# A nanobody against an invasion associated locus B protein

The target was an invasion associated locus B family protein from Alphaproteobacteria: MNGRAIFVSLFLLCGAAQAYSATKDDSVLIGPWKIEASFTKEQKFDRCMMSRMVDNGVEASFARDSAGTSLTMTSERWKLDSGKAYPVAFVAGKTSWKTDVTATADTVRVALTDERFNKALRNANRLEVRGAGSTITIPLDKSAAALERLDRCYQNNRNAGETNPFEAPKP

The starting nanobody was: QVQLQESGGGLVQAGGSLRLSCKASGIDFFFYSMTWYRQAPGKERELVALIDGNSSTKTVDSVKGRFTISRDNVQNTVYLEMNNLKPEDTAVYYCNARRKLLGLDYWGQGTQVTVSS

Co-folded model of the target and the binder:
């Protein structure tokens, strides 16, 4: 009863897509990180996101879905070659991971498939994204707590509405 | 319910000044880029000025030095201070809120600015 009180009132507006933004349980701030769930127009769970604004109008977001965790960075100020893969080095503490990010017009995306790098995100003070011409810095203050909340967001949402008649209902 | 509410438009003599405001509700304002657009009769809507959540700005050359965009993240309001107004600045001015990460894009209803000779 009382712990569920943080699930406030997504008894929501008639027909409003707002009913399908993150539930209040799933839209929280942990330091600079906003953790929220997103849903399709059909009200199906899509992903959980852990997002912050950084310098130069860049929004950085770690997203978790059934395919895993990815990083997206976007800015109104960017004009990128859509479809192009840009080589980058990700540096967090002592860990460096070289890979490509895939661009749209103003957004880059990468799947976070390197386990050593993924562990470093919890412990480092900042993430540097080193491109050919510049470096984007993403501060990682409170990233460990935010990543734990991101995982909880995903676990709470991934099976909503699913049933298994041959097992006891999950509490 | 997302709502963008413009105000501050009106009739002004050339050389005068106006300050437009756009109050946002129903969004997490800090995460949205706020943009002023304008549309004169018979013309396409054009970007005038943009300010992101970290208060970095972009202003088109035709109004650079005369128009200043700013935001108040406590009051969830974006402003356009327009100085040394010219008749060619006459247009309906629209407030836009955009969060590209989520593909979200909201528009106000616009406010008329008329600059007379």
């Amino acid at each position: 009863m009382n712990g569920r009180a943080i699930f406030v009132s997504l008894f929501l507006l008639c027909g409003a897509a707002q009913a399908y933004s993150a539930t209040k349980d799933d839209s929280v701030l942990i330091g600079p990180w906003k953790i929220e769930a997103s849903f399709t127009k059909e009200q199906k769970f899509d992903r959980c996101m852990m997002s912050r604004m950084v310098d130069n109008g860049v929004e950085a977001s770690f997203a978790r879905d059934s395919a895993g965790t990815s990083l997206t960075m976007t800015s109104e100020r960017w004009k990128l070659d859509s479809g192009k893969a840009y080589p980058v080095a990700f540096v967090a503490g002592k860990t460096s991971w070289k890979t490509d990010v895939t661009a749209t017009a103003d957004t880059v995306r990468v799947a976070l498939t390197d386990e050593r790098f993924n562990k470093a995100l919890r412990n480092a003070n900042r993430l540097e994204v080193r491109g050919a011409g510049s470096t984007i810095t993403i501060p990682l203050d409170k990233s460990a707590a935010a990543l734990e909340r991101l995982d909880r967001c995903y676990q709470n949402n991934r099976n909503a509405g699913e049933t298994n008649p041959f097992e006891a209902p999950k509490p | 319910q997302v709502q963008l509410q413009e105000s501050g438009g009106g009739l002004v003599q050339a050389g005068g000044s106006l300050r437009l405001s756009c109050k946002a509700s129903g969004i997490d304002f800090f995460f949205y880029s706020m943009t002023w657009y304008r549309q004169a009769p018979g013309k396409e809507r054009e970007l005038v000025a943009l300010i992101d959540g970290n208060s970095s700005t972009k202003t088109v050359d035709s109004v650079k030095g005369r128009f200043t965009i700013s935001r108040d993240n406590v009051q969830n309001t974006v402003y356009l201070e327009m100085n040394n107004l010219k008749p060619e600045d006459t247009a309906v001015y629209y407030c836009n809120a955009r969060r590209k990460l989520l593909g979200l894009d909201y528009w106000g209803q616009g406010t008329q600015v008329t600059v007379s000779s």

The site spanned several target strands and loops, with acidic E36, E59, E76 and D106, basic K34 and R77, and hydrophobic M49 and M53. All three binder CDR loops met it. Numbering is sequential along each chain, without an antibody scheme. Every structure and binding outcome here was computed, not measured. Each candidate was built on the best design so far, the baseline.

## 1. Positions 33 and 99

The model suggested that S to N at position 33 with R to H at position 99 left affinity far lower than before. No reliable pose emerged, and the baseline stood. In CDR1, S33 had rested against target E76, while R99 in CDR3 had formed salt bridges with target E36 and E59. Histidine, shorter and mostly uncharged, would be a poor substitute there.

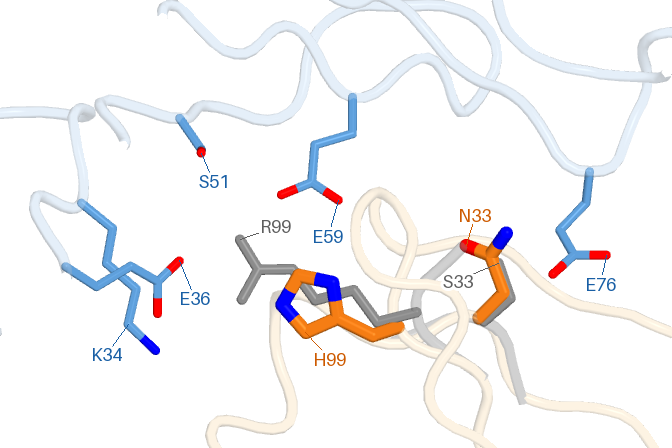
Changes at 33 and 99 overlaid on the baseline pose, with old side chains gray, new ones orange, and target residues including E36, E59 and E76 blue. In every panel, a dashed line is a polar contact in that particular model; some don't hold up in repeat predictions, and the text doesn't count them.

## 2. Positions 54 and 56

With N to G at position 54 and S to N at position 56, both in CDR2, predicted affinity came out ahead. Position 54 surrendered a hydrogen bond to the target's V54 backbone, but the binder's new N56 settled against target R77. As the pose shifted, binder D52 left target G57 for E76, which also gained a hydrogen bond from S33 and a salt bridge from K100. Glycine's flexibility may have allowed this regrouping. The candidate became the baseline.

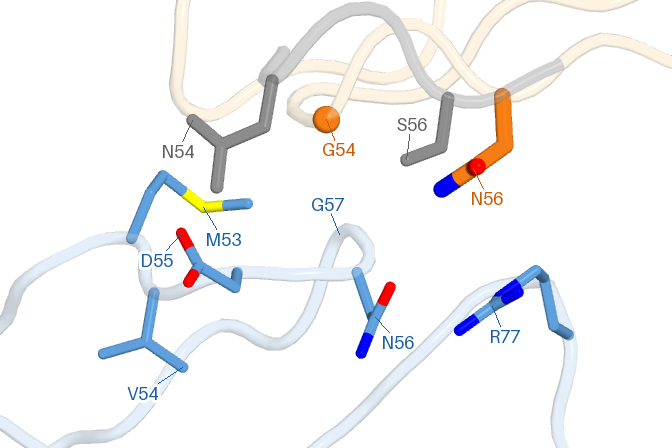
Changes at 54 and 56 beside target V54, G57 and R77.

## 3. Positions 54 and 56 again

Checked in silico, G to N at position 54 with N to T at position 56 looked like a downgrade. The hydrogen bond to target V54 returned, but threonine only grazed target R77, and binder D52 and L101 slipped from target E76 and T74, respectively. The restored bond apparently did not repay these losses. Both changes were dropped.

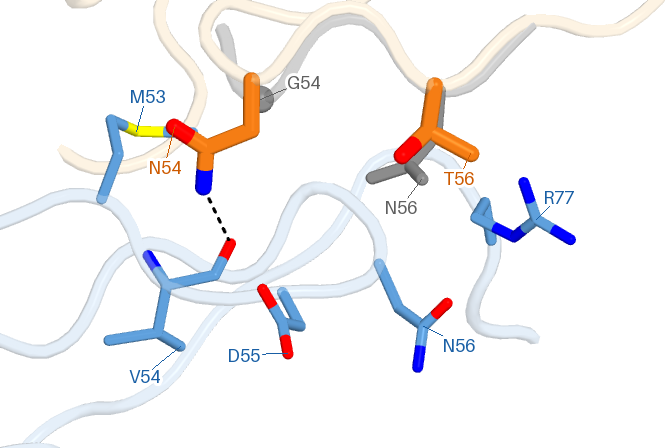
Changes at 54 and 56 near target V54 and R77, with the old binder overlaid on the new pose.

## 4. Positions 100 and 102

Against the baseline, K to T at position 100 with L to Q at position 102 conferred greatly diminished predicted binding. In CDR3, K100 had bridged target E76 and D106, which short, neutral threonine hardly reached. Q102 kept contact with target M49 and added a hydrogen bond to E36, so the lost charge seemed the likelier cause. The baseline was kept.

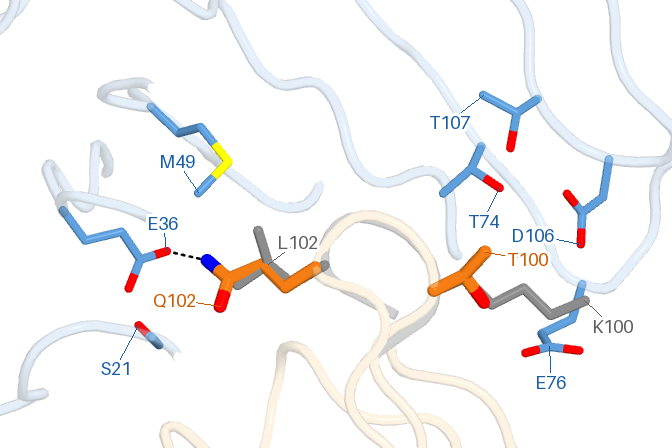
Changes at 100 and 102 near target E36, M49, E76 and D106, with the old binder overlaid on the new pose.

## 5. Positions 26 and 101

In a word, the prediction for G to L at position 26 with L to N at position 101 was worse. The CDR1 leucine found no lasting partner. Binder L101 had covered target E59, S61, T72 and T74, whereas asparagine held only E59, albeit with a hydrogen bond. Broad nonpolar contact probably suited this patch better. Neither change was retained.

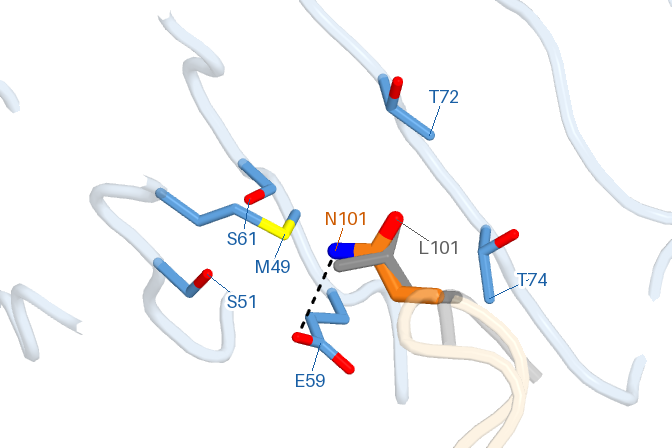
L to N at 101 beside target E59, S61, T72 and T74.

## 6. Positions 28 and 99

For D to G at position 28 with R to Y at position 99, predicted binding was sharply down. The candidate had no dependable pose and was discarded. Binder D28 had paired with target K34, and R99 with target E36 and E59. Neither replacement carried a charge, so losing either set of salt bridges could have been responsible.

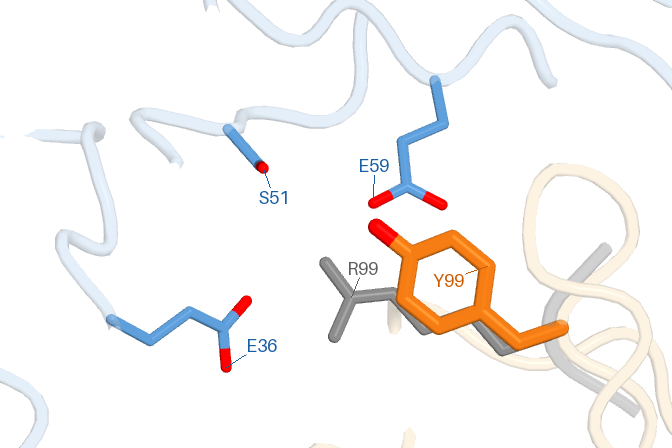
R to Y at 99 overlaid on the baseline pose near target E36 and E59.

## 7. Positions 31 and 102

The model suggested that F to W at position 31 with L to S at position 102 lowered affinity. The larger CDR1 ring met the same target residues: K34, S51, R52, M53 and E59. Serine, however, largely gave up target M49. The shifted pose also separated binder S33 from target E76 and loosened K100 against target D106, losses that seemingly outweighed a new salt bridge from binder K58 to E76. The baseline stayed.

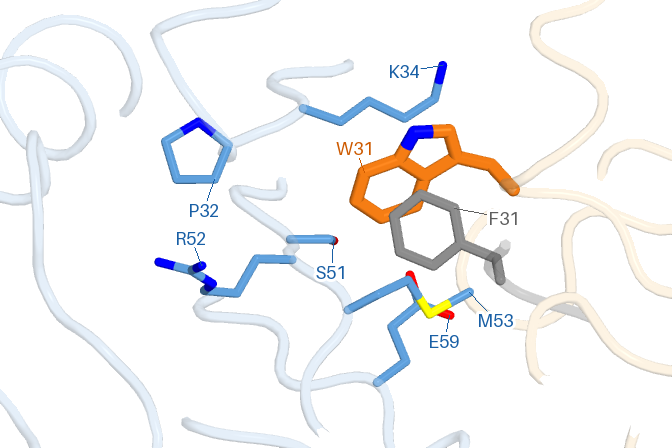
F to W at 31 among target K34, S51, R52, M53 and E59.

## 8. Positions 33 and 101

With S to D at position 33 and L to Y at position 101, predicted affinity came out far behind. The model could not place this candidate with confidence, and it was set aside. Aspartate may have repelled target E76, serine's former hydrogen-bond partner, while tyrosine may have crowded the patch around target T72 and T74.

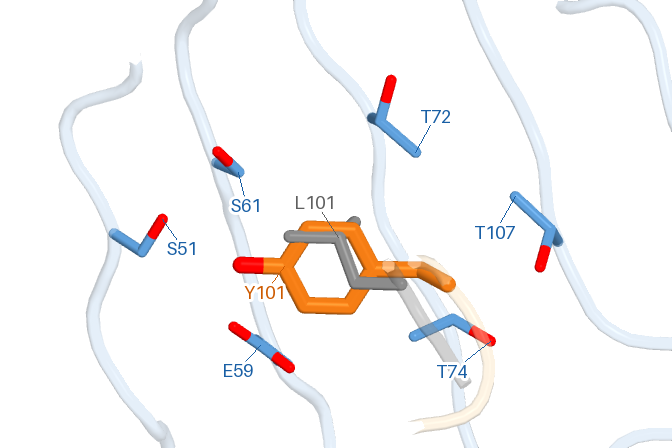
L to Y at 101 overlaid on the baseline pose near target E59, T72 and T74.

## 9. Positions 26 and 53

In silico, G to R at position 26 with G to R at position 53 looked like a severe downgrade. Binder R26 merely brushed target D25. In CDR2, R53 lay against target M53 and formed salt bridges with E59 and E76. Yet binder K100 lost its own bridge to E76, and binder D52 ended up uncomfortably near that acid. The new arginine may have disrupted an existing network more than it added to it. Both glycines stayed.

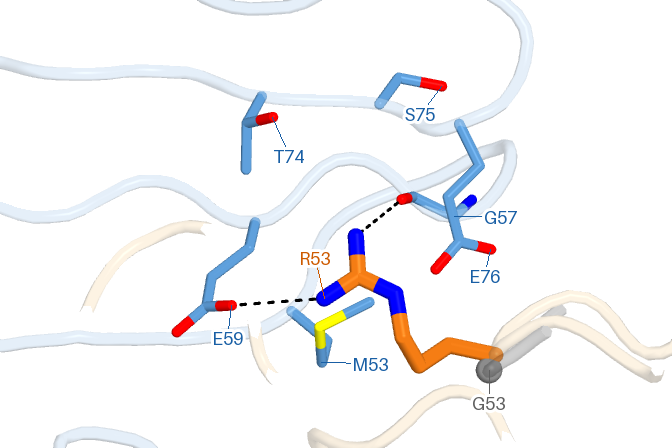
G to R at 53 near target M53, E59 and E76, with the old binder overlaid on the new pose.

## 10. Positions 28 and 54

Judged against the baseline, D to Q at position 28 with G to D at position 54 conferred much weaker predicted binding. Glutamine traded the salt bridge with target K34 for contact with target L29. Binder D54 hydrogen-bonded to the target's N56 backbone but brought negative charge close to target D55. Both charge changes plausibly hurt, and neither was kept.

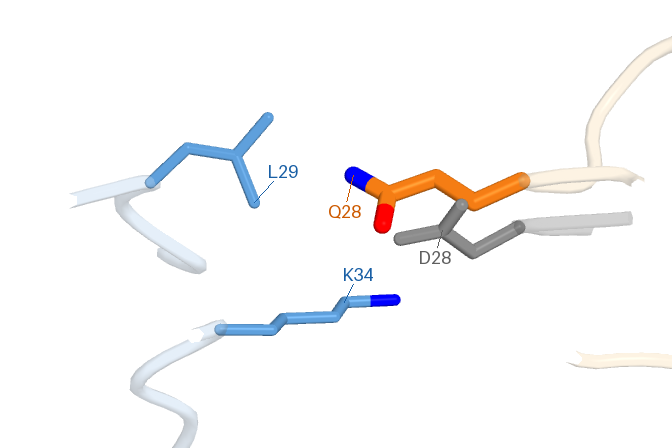
D to Q at 28 beside target L29 and K34.

## 11. Positions 33 and 99 again

The computed verdict on S to K at position 33 with R to N at position 99 was far worse. No trustworthy pose appeared. Lysine might have complemented target E76, room permitting, but asparagine could not reproduce the salt bridges to target E36 and E59. Three different replacements of R99 had now coincided with loss of the pose, though always alongside another change. The baseline held.

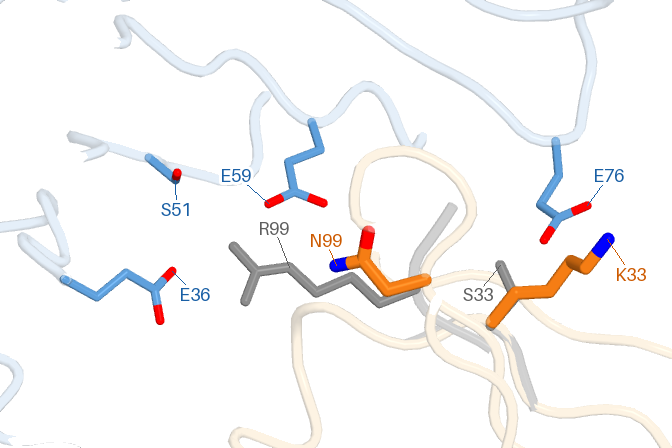
Changes at 33 and 99 overlaid on the baseline pose near target E36, E59 and E76.

## 12. Positions 56 and 58

For N to Y at position 56 with K to R at position 58, predicted binding was up. Tyrosine extended the contact with target R77 to include E76. Where binder K58 had lacked a steady partner, R58 formed a salt bridge with E76 and a hydrogen bond to its backbone. A broad ring and arginine's wide hydrogen-bonding tip appeared to suit this loop, despite small contact losses in CDR3. Both changes entered the baseline.

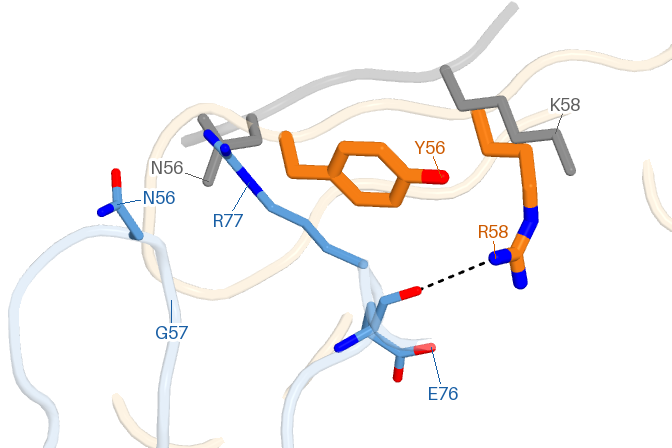
Changes at 56 and 58 beside target E76 and R77.

## 13. Positions 30 and 102

The model suggested that F to Y at position 30 with L to R at position 102 raised affinity. The CDR1 ring still lay against target M53. Arginine preserved leucine's contact with target M49 and added a salt bridge to E36, as suits a long aliphatic stem with a charged tip. That bridge was the more evident gain, although neither change was tested alone. Both were carried forward.

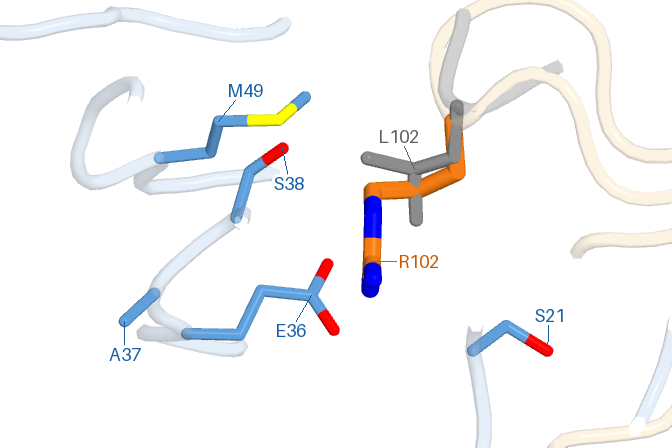
L to R at 102 near target E36 and M49, with the old binder overlaid on the new pose.

## 14. Positions 33 and 58

With S to T at position 33 and R to H at position 58, predicted affinity came out behind. Threonine kept serine's hydrogen bond and packing with target E76, while histidine lost the salt bridge and found no substitute. Position 58 was therefore the likelier culprit. The baseline was unchanged.

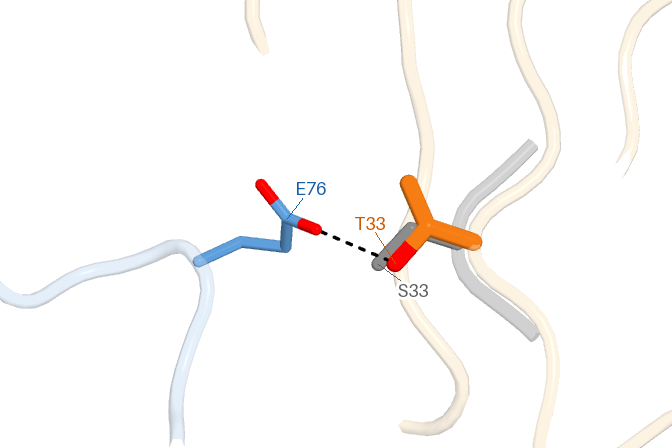
S to T at 33 beside target E76.

## 15. Positions 56 and 101

Checked in silico, Y to H at position 56 with L to N at position 101 looked like a large downgrade. The smaller ring held target R77 but released E76, as did binder L50 and the R58 salt bridge. Asparagine again abandoned target T72 and T74. Weakening two areas at once probably explained the size of the fall, and the candidate was dropped.

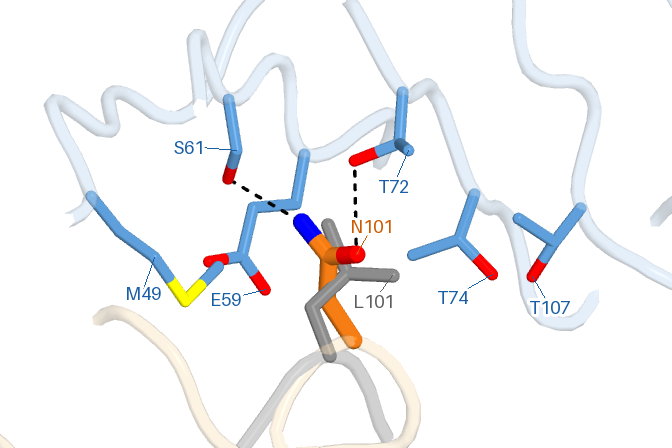
L to N at 101 near target E59, T72 and T74.

## 16. Positions 56 and 106

Relative to the baseline, Y to L at position 56 with Y to H at position 106 conferred diminished predicted binding. Leucine still met target E76 and R77, but binder R58 lost its salt bridge. Y56 may have helped position that arginine. Binder position 106 in CDR3 had no steady contact before or after, so contacts could not reveal its part. Neither change was adopted.

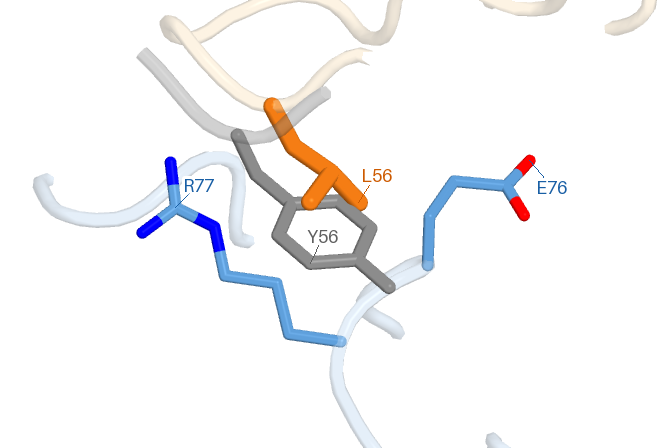
Y to L at 56 beside target E76 and R77.

## The final design

Candidate 13 was the best overall, with a confidently modelled interface and far better predicted binding than the start. It differed by Y30, G54, Y56, R58 and R102.

Its sequence was: QVQLQESGGGLVQAGGSLRLSCKASGIDFYFYSMTWYRQAPGKERELVALIDGGSYTRTVDSVKGRFTISRDNVQNTVYLEMNNLKPEDTAVYYCNARRKLRGLDYWGQGTQVTVSS

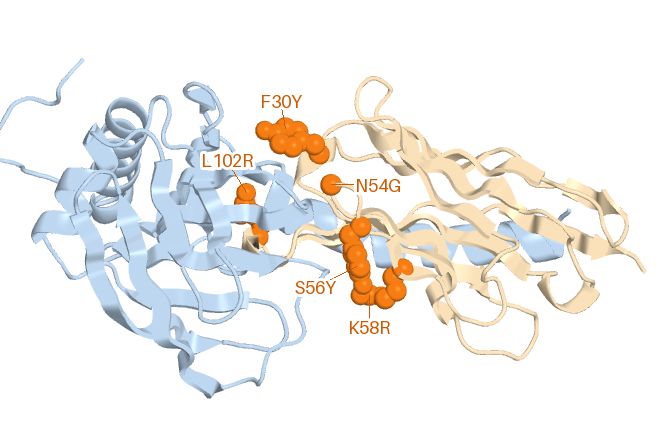
The final complex, with the target pale blue, the binder pale orange and side chains that differ from the start as orange spheres.

## What this target wants

Because changes came in pairs, the preferences of single positions remain inferences. The predictions favored long, positive binder side chains facing the target's acids: R99 at E36 and E59, K100 at E76 and D106, R102 at E36, and R58 at E76. Binder D28 supplied the opposite charge for target K34.

Target E76 was the hub, also gathering binder L50, D52, Y56 and a small hydroxyl side chain at 33. Elsewhere the predictions favored aromatic rings at 30 and 31 over target M53, leucine at 101 over target T72 and T74, a side chain at 102 long enough to cover target M49, and glycines at 53 and 54.

They argued against removing the key charges, placing acids near target D55 or E76, replacing Y56 with smaller residues, and trading broad packing for one hydrogen bond. Even new salt bridges accompanied weaker predicted binding when established contacts around target E76 were lost.